# Mutations in a nanobody modelled against enterobactin synthase component D

This site on enterobactin synthase component D, from Gammaproteobacteria, posed a problem of mixed chemistry. Lysines, arginines and glutamates lay beside a hydrophobic patch, so a binder had to cover nonpolar surface without stranding charges away from water. No binding measurements entered this account; every structure and outcome was computed.

Target sequence: MLETLFPDEVVFCKAEGWMWETPTLPEEEAFVEKAVSKRQREFRAGRHSSHQALHELLDTPLHSNGPIIVGDSRQPCWPEGVVGSISHSGDHCSAVVAHSRDMLSIGHDVEKNKAIAQNTYSIICTRNELNFININASAGIPLATIIFSAKESIHKTYSPINKHMLDFLDAEIELDITNKTFKAKILKPEPNPRYNIRVLNGKFAVDDGYIYTAICLRASDVF

Starting nanobody, the first working design: QVQLVESGGGLVQAGGTLKLSCAASGSIVGLYLMAWYRQAPGKQRELVASIDDDDDTDYADSVKGRFTISKDNAENTLYLRMNSLKPEDTAVYYCKAEKSLFSIYYDYWGQGTQVTVSS

Co-folded model of the target and the binder:
């Protein structure tokens, strides 16, 4: 399901069972050594799936691309020439990577296929998004959760290239339920951005367990 | 920012019961785990119990069968029901919340509440 949201230039890896349990590289393990077991497992799954994806993308031996450390903004630090994203929810964890020559940035997000708490709607959703959710209440999918997931993907796409933290209300999502796409309008962009991005386009998917969103931004999409 | 405020501590006789509460407020979107830690005088802070967003719980061996962690999602409140209290349970009890947004992890701690179990 999620892998179908990405073009051929993107390598997708879903974490396997052993990836959740096996310690990663020592430099990576240091970031979670004092974390509770759940966090350690999620982190391990993310790093193992990332190393597998890098192995496939770069055609290099597994783990030969160095540790994927946590940066100053708490983001995964990819090898030079690589862009990527890591996401987990419940029993799902996946990494996606691409060459920076093919993709300017990638963001993806996985959420459980259930409604998020209604007391968070006004924190996450604009007035227009809330109206859309109400009008489409019979759609049979959790629209607020899809919007939340899309905003997670937007942040992951925008933040690394413009070094700017977008909050939930700094973007507004237009969902196309039929085609399973979305358009994101950046309402409060970085004032002096490296890349002038006002719109991002993405795809979403829904299965019985999860909701998936993805944005693949090419350099040719920005000027 | 998430603010955590503990209450319900106090002095209790051995064998007694206390119920601790921790109210979470502020930017609560993305909270995925809440936990109780404790620190006795001269000791390191230790995990007592945790509960995640799937209601899966974990307990320290020293408290299994005596303590129960729970939460009220509508009130964003974490609880610890402590039964059969022992003098060894005397400590400052801290609430911890873990949040994940945009694949970034944040930890928040309360100020703590004192529990004293007299023999």
């Amino acid at each position: 399901m999620l892998e179908t949201l990405f073009p051929d230039e993107v390598v997708f890896c879903k974490a396997e069972g052993w990836m959740w349990e096996t310690p990663t590289l020592p430099e990576e393990e240091a970031f979670v050594e004092k974390a509770v077991s759940k966090r350690q497992r999620e982190f391990r799954a993310g790093r193992h799936s990332s190393h597998q994806a890098l192995h496939e993308l770069l055609d290099t031996p597994l783990h030969s691309n160095g540790p994927i450390i946590v940066g100053d903004s708490r983001q995964p630090c990819w090898p030079e020439g690589v862009v990527g994203s890591i996401s987990h929810s419940g029993d799902h964890c996946s990494a996606v990577v691409a060459h920076s020559r093919d993709m300017l940035s990638i963001g993806h997000d996985v959420e459980k296929n259930k409604a998020i708490a209604q007391n968070t709607y006004s924190i996450i959703c604009t007035r227009n998004e809330l109206n859309f959710i109400n009008i489409n209440a019979s759609a049979g999918i959790p629209l607020a959760t899809i919007i939340f997931s899309a905003k997670e993907s937007i942040h992951k796409t925008y933040s690394p290239i413009n070094k700017h933290m977008l909050d939930f209300l700094d973007a507004e999502i237009e969902l196309d339920i039929t085609n399973k796409t979305f358009k994101a309008k950046i309402l409060k962009p970085e004032p002096n951005p490296r890349y002038n991005i006002r719109v991002l386009n993405g795809k979403f998917a829904v299965d019985d367990g999860y909701i998936y969103t993805a944005i693949c931004l090419r350099a040719s999409d920005v000027f | 920012q998430v603010q955590l405020v503990e209450s319900g501590g106090g002095l209790v006789q051995a064998g007694g019961t206390l119920k601790l509460s921790c109210a979470a407020s502020g930017s609560i979107v993305g909270l995925y785990l809440m936990a109780w830690y404790r620190q006795a005088p001269g000791k390191q802070r230790e995990l007592v119990a945790s509960i995640d967003d799937d209601d899966d719980t974990d307990y320290a061996d020293s408290v299994k069968g005596r303590f129960t962690i729970s939460k009220d999602n509508a009130e964003n409140t974490l609880y610890l029901r402590m039964n059969s209290l022992k003098p060894e349970d005397t400590a400052v009890y801290y609430c911890k919340a873990e949040k994940s947004l945009f694949s970034i992890y944040y930890d928040y701690w309360g100020q703590g509440t004192q529990v004293t179990v007299s023999s």

Each mutant was built from and compared with the working design, the best so far. All mutations were in the nanobody, and numbering ran sequentially along each chain.

## Valine 29 to isoleucine, tyrosine 105 to tryptophan

Predicted affinity was essentially unchanged, and neither mutation was kept. In CDR1, Val29 had packed against the target's hydrophobic patch of Thr120, Ile123, Ile124, Phe148 and Phe168; isoleucine missed Ile124 and Phe148. In CDR3, Trp105 preserved tyrosine's packing on target Arg39 and His88 but lost the His88 hydrogen bond, apparently at little net cost.

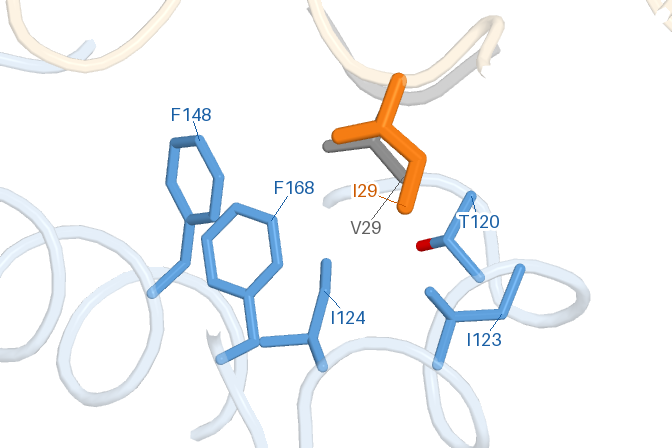
Valine 29 to isoleucine near Thr120, Ile123 and Phe168, with the old side chain gray, the new orange and target residues blue. These views use one predicted model apiece and draw its polar contacts as dashes; the description keeps to bonds found in a majority of the models.

## Valine 29 to leucine, tyrosine 105 to threonine, tyrosine 106 to leucine

This combination was predicted to be harmless but was not adopted. Leu29 still reached target Thr120, Ile124 and Phe168, suggesting that the patch accepted several aliphatic shapes. Thr105 only grazed target Arg39 and Arg74, and position 106 remained peripheral. New packing of nanobody Leu47 on target Val36 may have compensated.

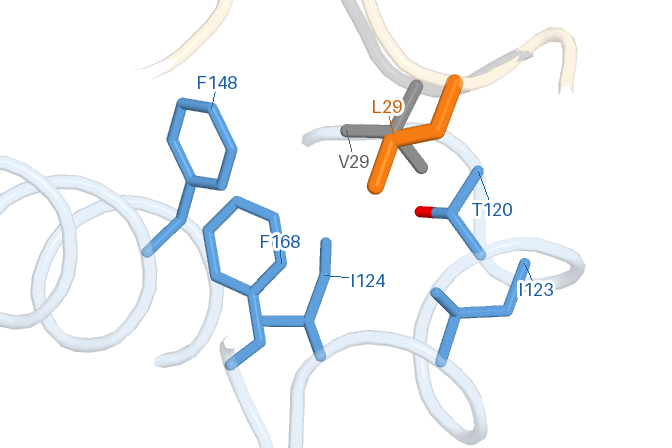
Valine 29 to leucine near Thr120, Ile124 and Phe168.

## Aspartate 54 to tryptophan, serine 100 to leucine, phenylalanine 102 to tyrosine

Predicted affinity rose, and this mutant became the working design. In CDR2, Trp54 traded a salt bridge with target Lys112 for packing on Ser89, Gly90, Lys112 and Tyr210. Leu100 reached target His88, where serine had made no lasting contact, while Tyr102 retained phenylalanine's hold on target Glu152 and His155. Nanobody Glu98 also paired with target Arg39. Broader packing plausibly helped, although no mutation was tested alone.

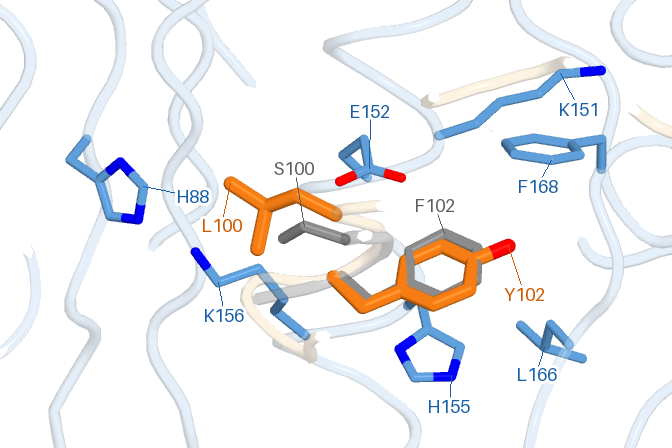
Phenylalanine 102 to tyrosine and serine 100 to leucine near His88, Glu152 and His155.

## Valine 29 to isoleucine, tyrosine 32 to arginine, lysine 99 to glutamine, serine 103 to glycine

The mutant ranked better, and all four mutations were carried forward. Tyr32 had contacted target Lys38 and Glu42; arginine instead formed a salt bridge with Glu111 and a hydrogen bond to the His88 backbone. Nanobody Tyr102 gained a hydrogen bond to the target's Leu166 backbone. These gains may have outweighed Ser103's lost hydrogen bonds to target Ile86 and Lys156. Ile29 stayed on the patch, and position 99 remained uninvolved.

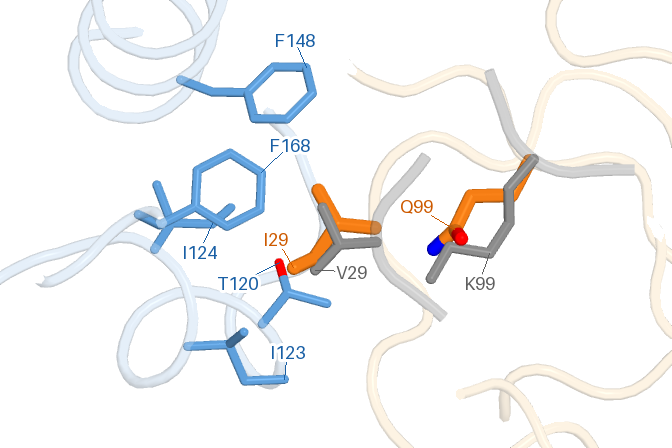
Valine 29 to isoleucine and lysine 99 to glutamine, with Thr120, Ile124 and Phe168.

## Aspartate 52 to tyrosine, leucine 100 to phenylalanine

Predicted affinity fell, so the working design stood. Tyr52 hydrogen-bonded to target Glu42 but gave up aspartate's salt bridge with Lys38. Phe100 packed on target His88, by then only brushed by leucine. Nanobody Arg32 also lost target Glu111, and Trp54 lost Gly90 and Tyr210, so the added rings may have disturbed more useful contacts.

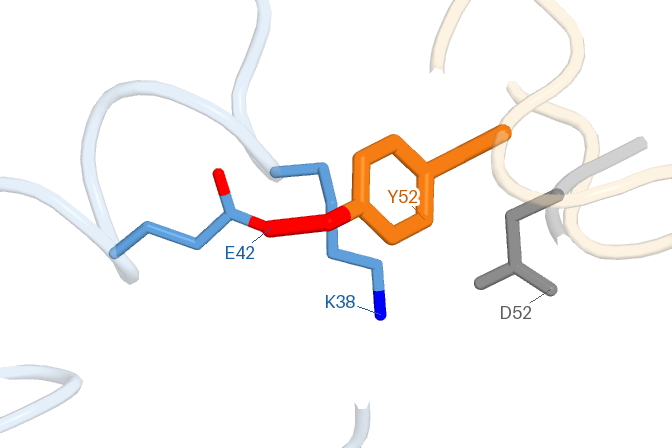
Aspartate 52 to tyrosine near Lys38 and Glu42.

## Arginine 32 to tyrosine, tryptophan 54 to aspartate, tyrosine 102 to phenylalanine

These reversions were predicted to be harmful and were discarded. Tyr32 returned to target Lys38, abandoning Glu111 and His88, and Phe102 lacked the hydroxyl to bond with target Leu166. Nanobody Asp53 and Asp54 both paired with target Lys112, but this evidently did not offset the combined losses, including tryptophan's packing.

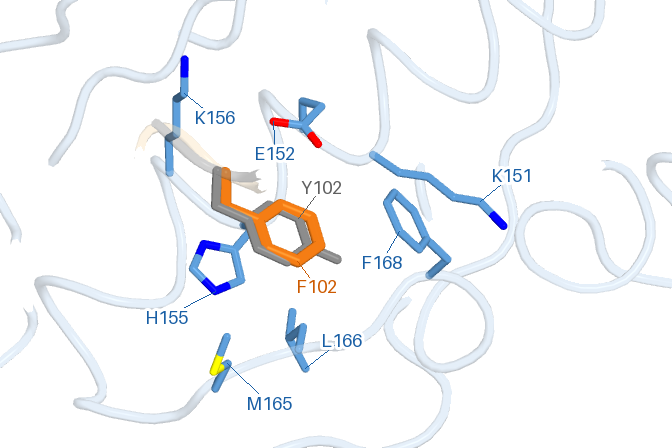
Tyrosine 102 to phenylalanine near Glu152, His155, Leu166 and Phe168.

## Isoleucine 29 to arginine, tyrosine 102 to lysine

Predicted affinity decreased sharply, and the mutant was dropped. No reliable binding mode emerged, leaving its contacts unknown. Both original side chains had packed on target Phe168, and placing positive charges against such nonpolar surface was probably costly.

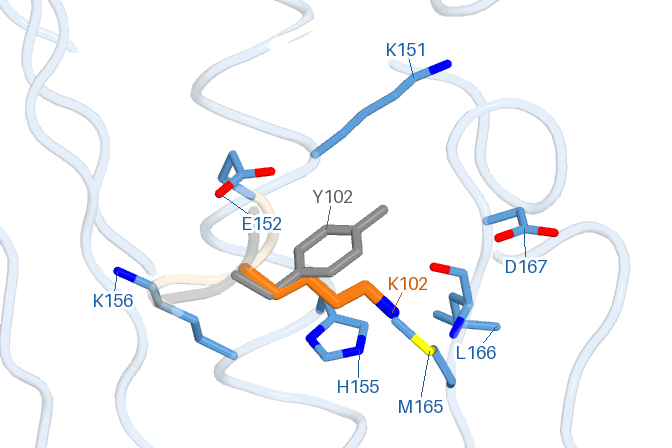
Tyrosine 102 to lysine, overlaid on the earlier design's pose, near Glu152, His155 and Lys156.

## Glycine 26 to arginine, isoleucine 29 to threonine, isoleucine 104 to valine, tyrosine 105 to isoleucine

This mutant ranked far worse and was set aside, with no dependable placement on the target. Gly26 had only skimmed target Ile123. Thr29 would have brought a hydroxyl to the hydrophobic patch, while the smaller residues at 104 and 105 might have covered target Arg74 and Arg39 less well. These possibilities could not be separated.

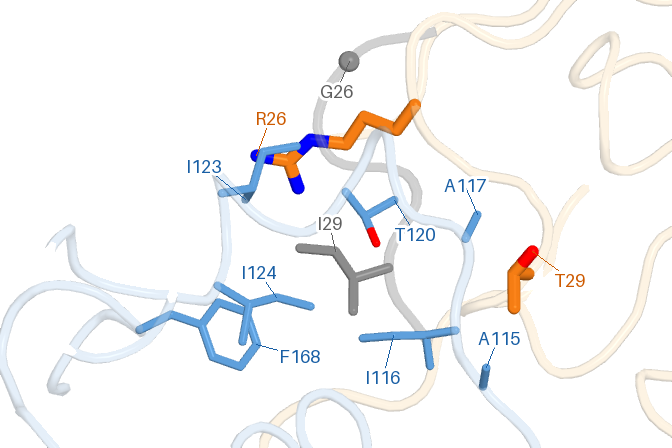
Isoleucine 29 to threonine and glycine 26 to arginine, overlaid on the earlier design's pose, near Thr120, Ile123 and Ile124.

## Isoleucine 28 to methionine, aspartate 53 to asparagine, tyrosine 102 to phenylalanine

A large fall in predicted affinity ruled these mutations out. Met28 lost a marginal contact with target Thr120, Asn53 lost the backbone hydrogen bond to target Lys112, and Phe102 kept its packing but not the Leu166 bond. Nanobody Arg32 also swapped target Glu111 and His88 for Glu42, suggesting that the damage spread beyond the mutated positions.

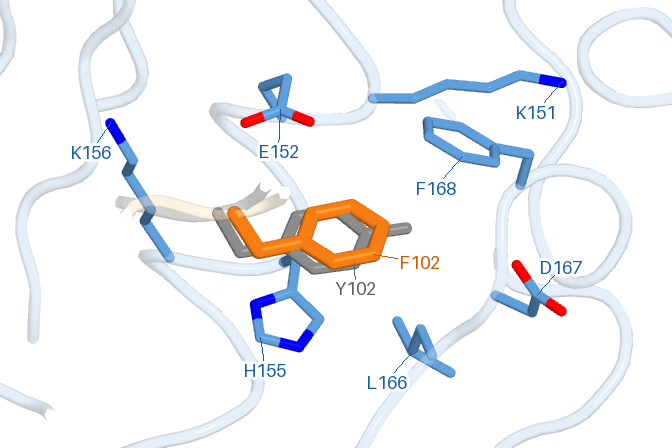
Tyrosine 102 to phenylalanine near Glu152, His155 and Leu166.

## Glycine 26 to serine, leucine 33 to alanine, aspartate 52 to alanine, tyrosine 105 to histidine

The set was predicted to be very harmful and was rejected. Leu33 and Asp52 had held target Lys38 through packing and a salt bridge; neither alanine reached it, which may explain why the nanobody shifted. His105 still packed on target Arg39 and His88 but lost tyrosine's hydrogen bonds to Glu42 and Arg74. Ser26 made no persistent contact.

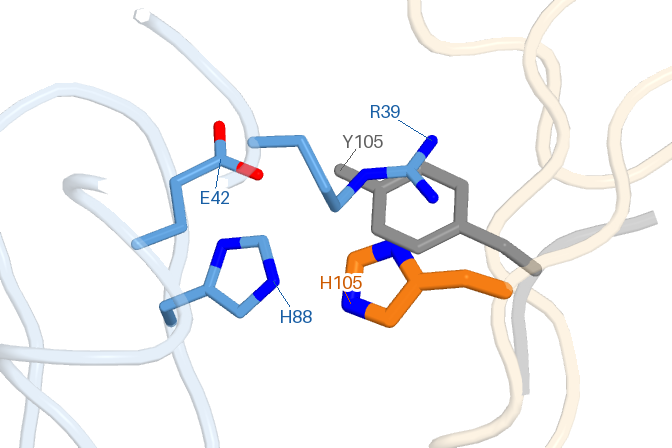
Tyrosine 105 to histidine near Arg39, Glu42 and His88.

## Glycine 30 to leucine, tryptophan 54 to serine, tyrosine 105 to alanine

Predicted affinity fell steeply, leaving the working design in place. Leu30 gained packing on target Phe148, but Ser54 offered only a hydrogen bond to Lys112, and Ala105 only the backbone bond to Arg74. Removing two rings probably cost much buried surface, although the earlier tolerance of Thr105 cautioned against blaming that position alone.

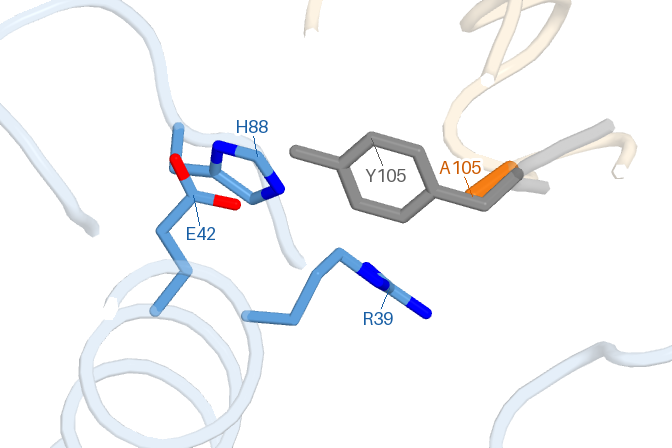
Tyrosine 105 to alanine near Arg39, Glu42 and His88.

## Tryptophan 54 to leucine, glycine 103 to tyrosine

The pair ranked much worse and was not retained. Leu54 kept target Gly90 and Lys112 but fell short of Tyr210. Where glycine had made little contact, Tyr103 packed on target Arg74, Gln75, Pro76 and Lys156. Its bulk may have displaced the loop, since neighboring Tyr102 left target Phe168.

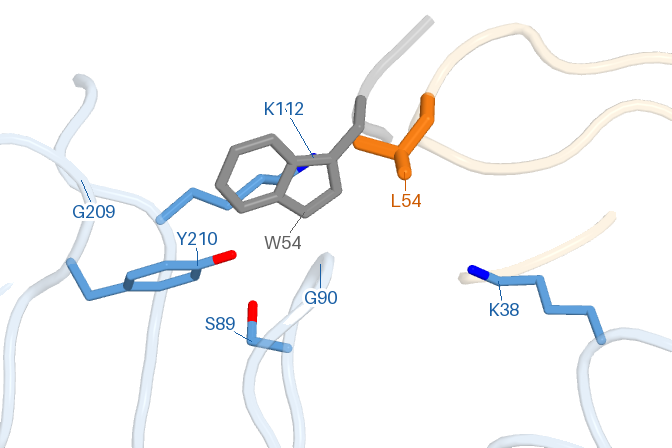
Tryptophan 54 to leucine near Gly90, Lys112 and Tyr210.

## Leucine 100 to proline, isoleucine 104 to phenylalanine

Predicted affinity decreased greatly, and neither mutation survived. Phe104 added target Gln75 and His155 to isoleucine's Arg74 contact, while Pro100, like leucine, made only glancing contact. Proline's rigidity or the larger ring may have reshaped CDR3, as nanobody Ile29, Arg32 and Trp54 lost contacts with target Thr120, His88 and Tyr210, respectively.

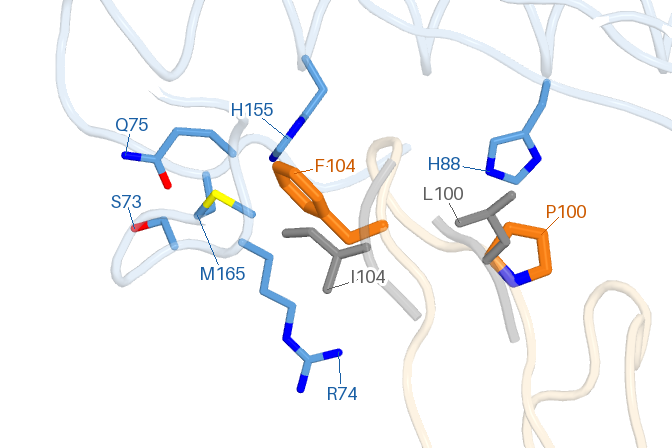
Isoleucine 104 to phenylalanine and leucine 100 to proline near Arg74, Gln75 and His155.

## Aspartate 52 to tyrosine, tyrosine 105 to glutamate

The mutant ranked far worse, could not be positioned with confidence and was discarded. Tyr52 again removed the charge that had paired with target Lys38. Glu105 might have suited target Arg39, but it replaced a ring that had hydrogen-bonded to Glu42, which could repel another carboxylate.

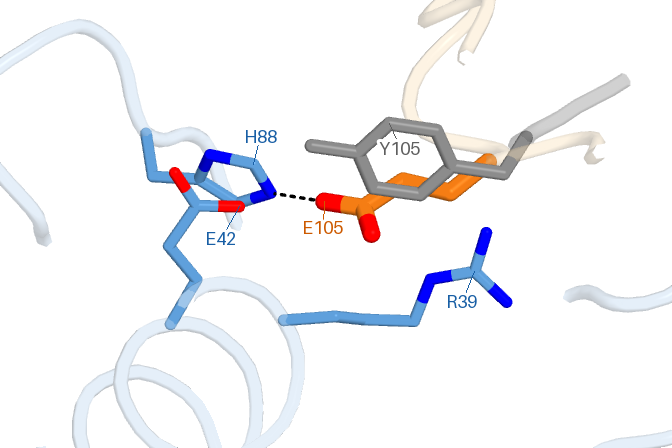
Tyrosine 105 to glutamate near Arg39, Glu42 and His88.

## Leucine 33 to valine, leucine 101 to glycine, isoleucine 104 to glycine

These truncations were predicted to be strongly harmful and went no further. Val33 lost target Lys38, Gly101 lost Phe148 and Phe168, and Gly104 lost Arg74. The nanobody moved, and its Ile29 left target Thr120 and Ile124. Lost packing and a more flexible CDR3 were both plausible causes.

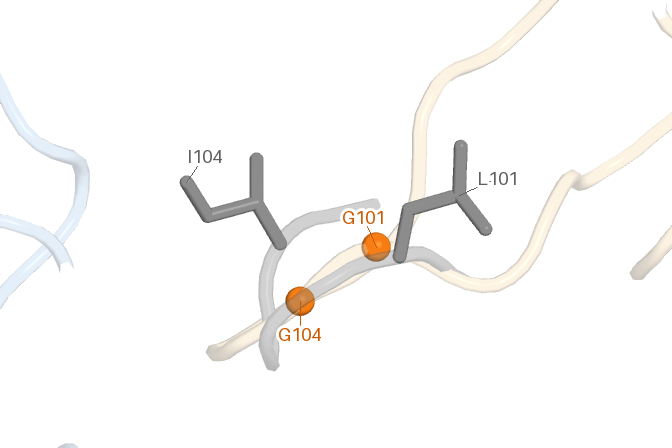
Leucine 101 to glycine and isoleucine 104 to glycine, with the earlier binder overlaid on the new pose.

## Glycine 30 to serine, leucine 31 to isoleucine

Predicted affinity increased, and both mutations entered the working design. Ser30 packed on target Phe148, which glycine had not reached, although nanobody Ile29 lost Phe168. Position 31 made no stable contact before or after. Leu30 had also reached Phe148 in a much poorer mutant, so the contacts did not fully explain the gain.

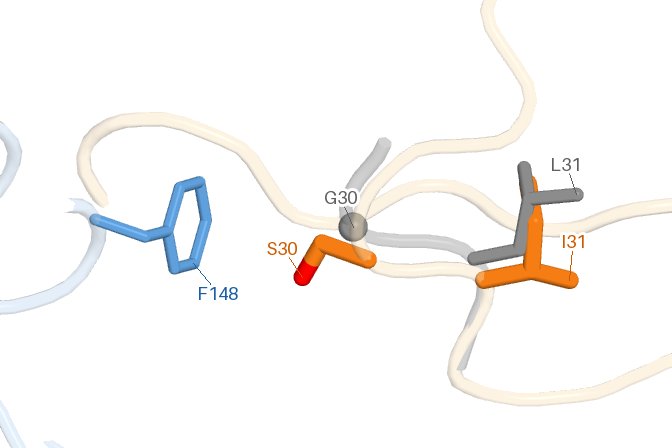
Glycine 30 to serine and leucine 31 to isoleucine, with Phe148.

## The final design and the target's preferences

That last mutant was the best overall, ranking far better than the start, with a confidently predicted interface.

Final sequence: QVQLVESGGGLVQAGGTLKLSCAASGSIISIRLMAWYRQAPGKQRELVASIDDWDDTDYADSVKGRFTISKDNAENTLYLRMNSLKPEDTAVYYCKAEQLLYGIYYDYWGQGTQVTVSS

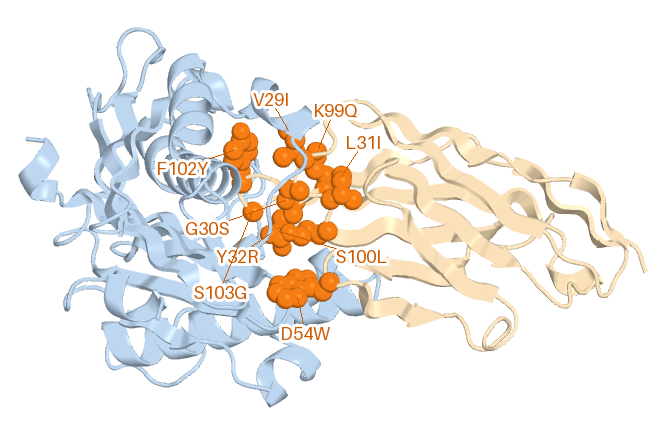
The final complex, with the target pale blue, the nanobody pale orange and side chains differing from the start as orange spheres.

The predictions favored aliphatic side chains at nanobody positions 29 and 101 against the patch around target Phe148, with serine at 30 alongside. They favored tryptophan at 54 over target Gly90, Lys112 and Tyr210, and tyrosine at 102 against Glu152, His155 and Phe168. Isoleucine at 104 covered target Arg74, and tyrosine at 105 covered Arg39 and His88, although tryptophan and threonine were tolerated there early on.

Among charged contacts, the predictions favored nanobody Arg32 with target Glu111, Asp52 and Leu33 with target Lys38, and Glu98 and Asp107 with target Arg39. They disfavored charged or polar residues at 29, lysine at 102, bulk at 103 or 104, proline at 100, and removal of the side chains holding target Lys38 or the hydrophobic patch. Because mutations always came in groups, each preference remained an inference.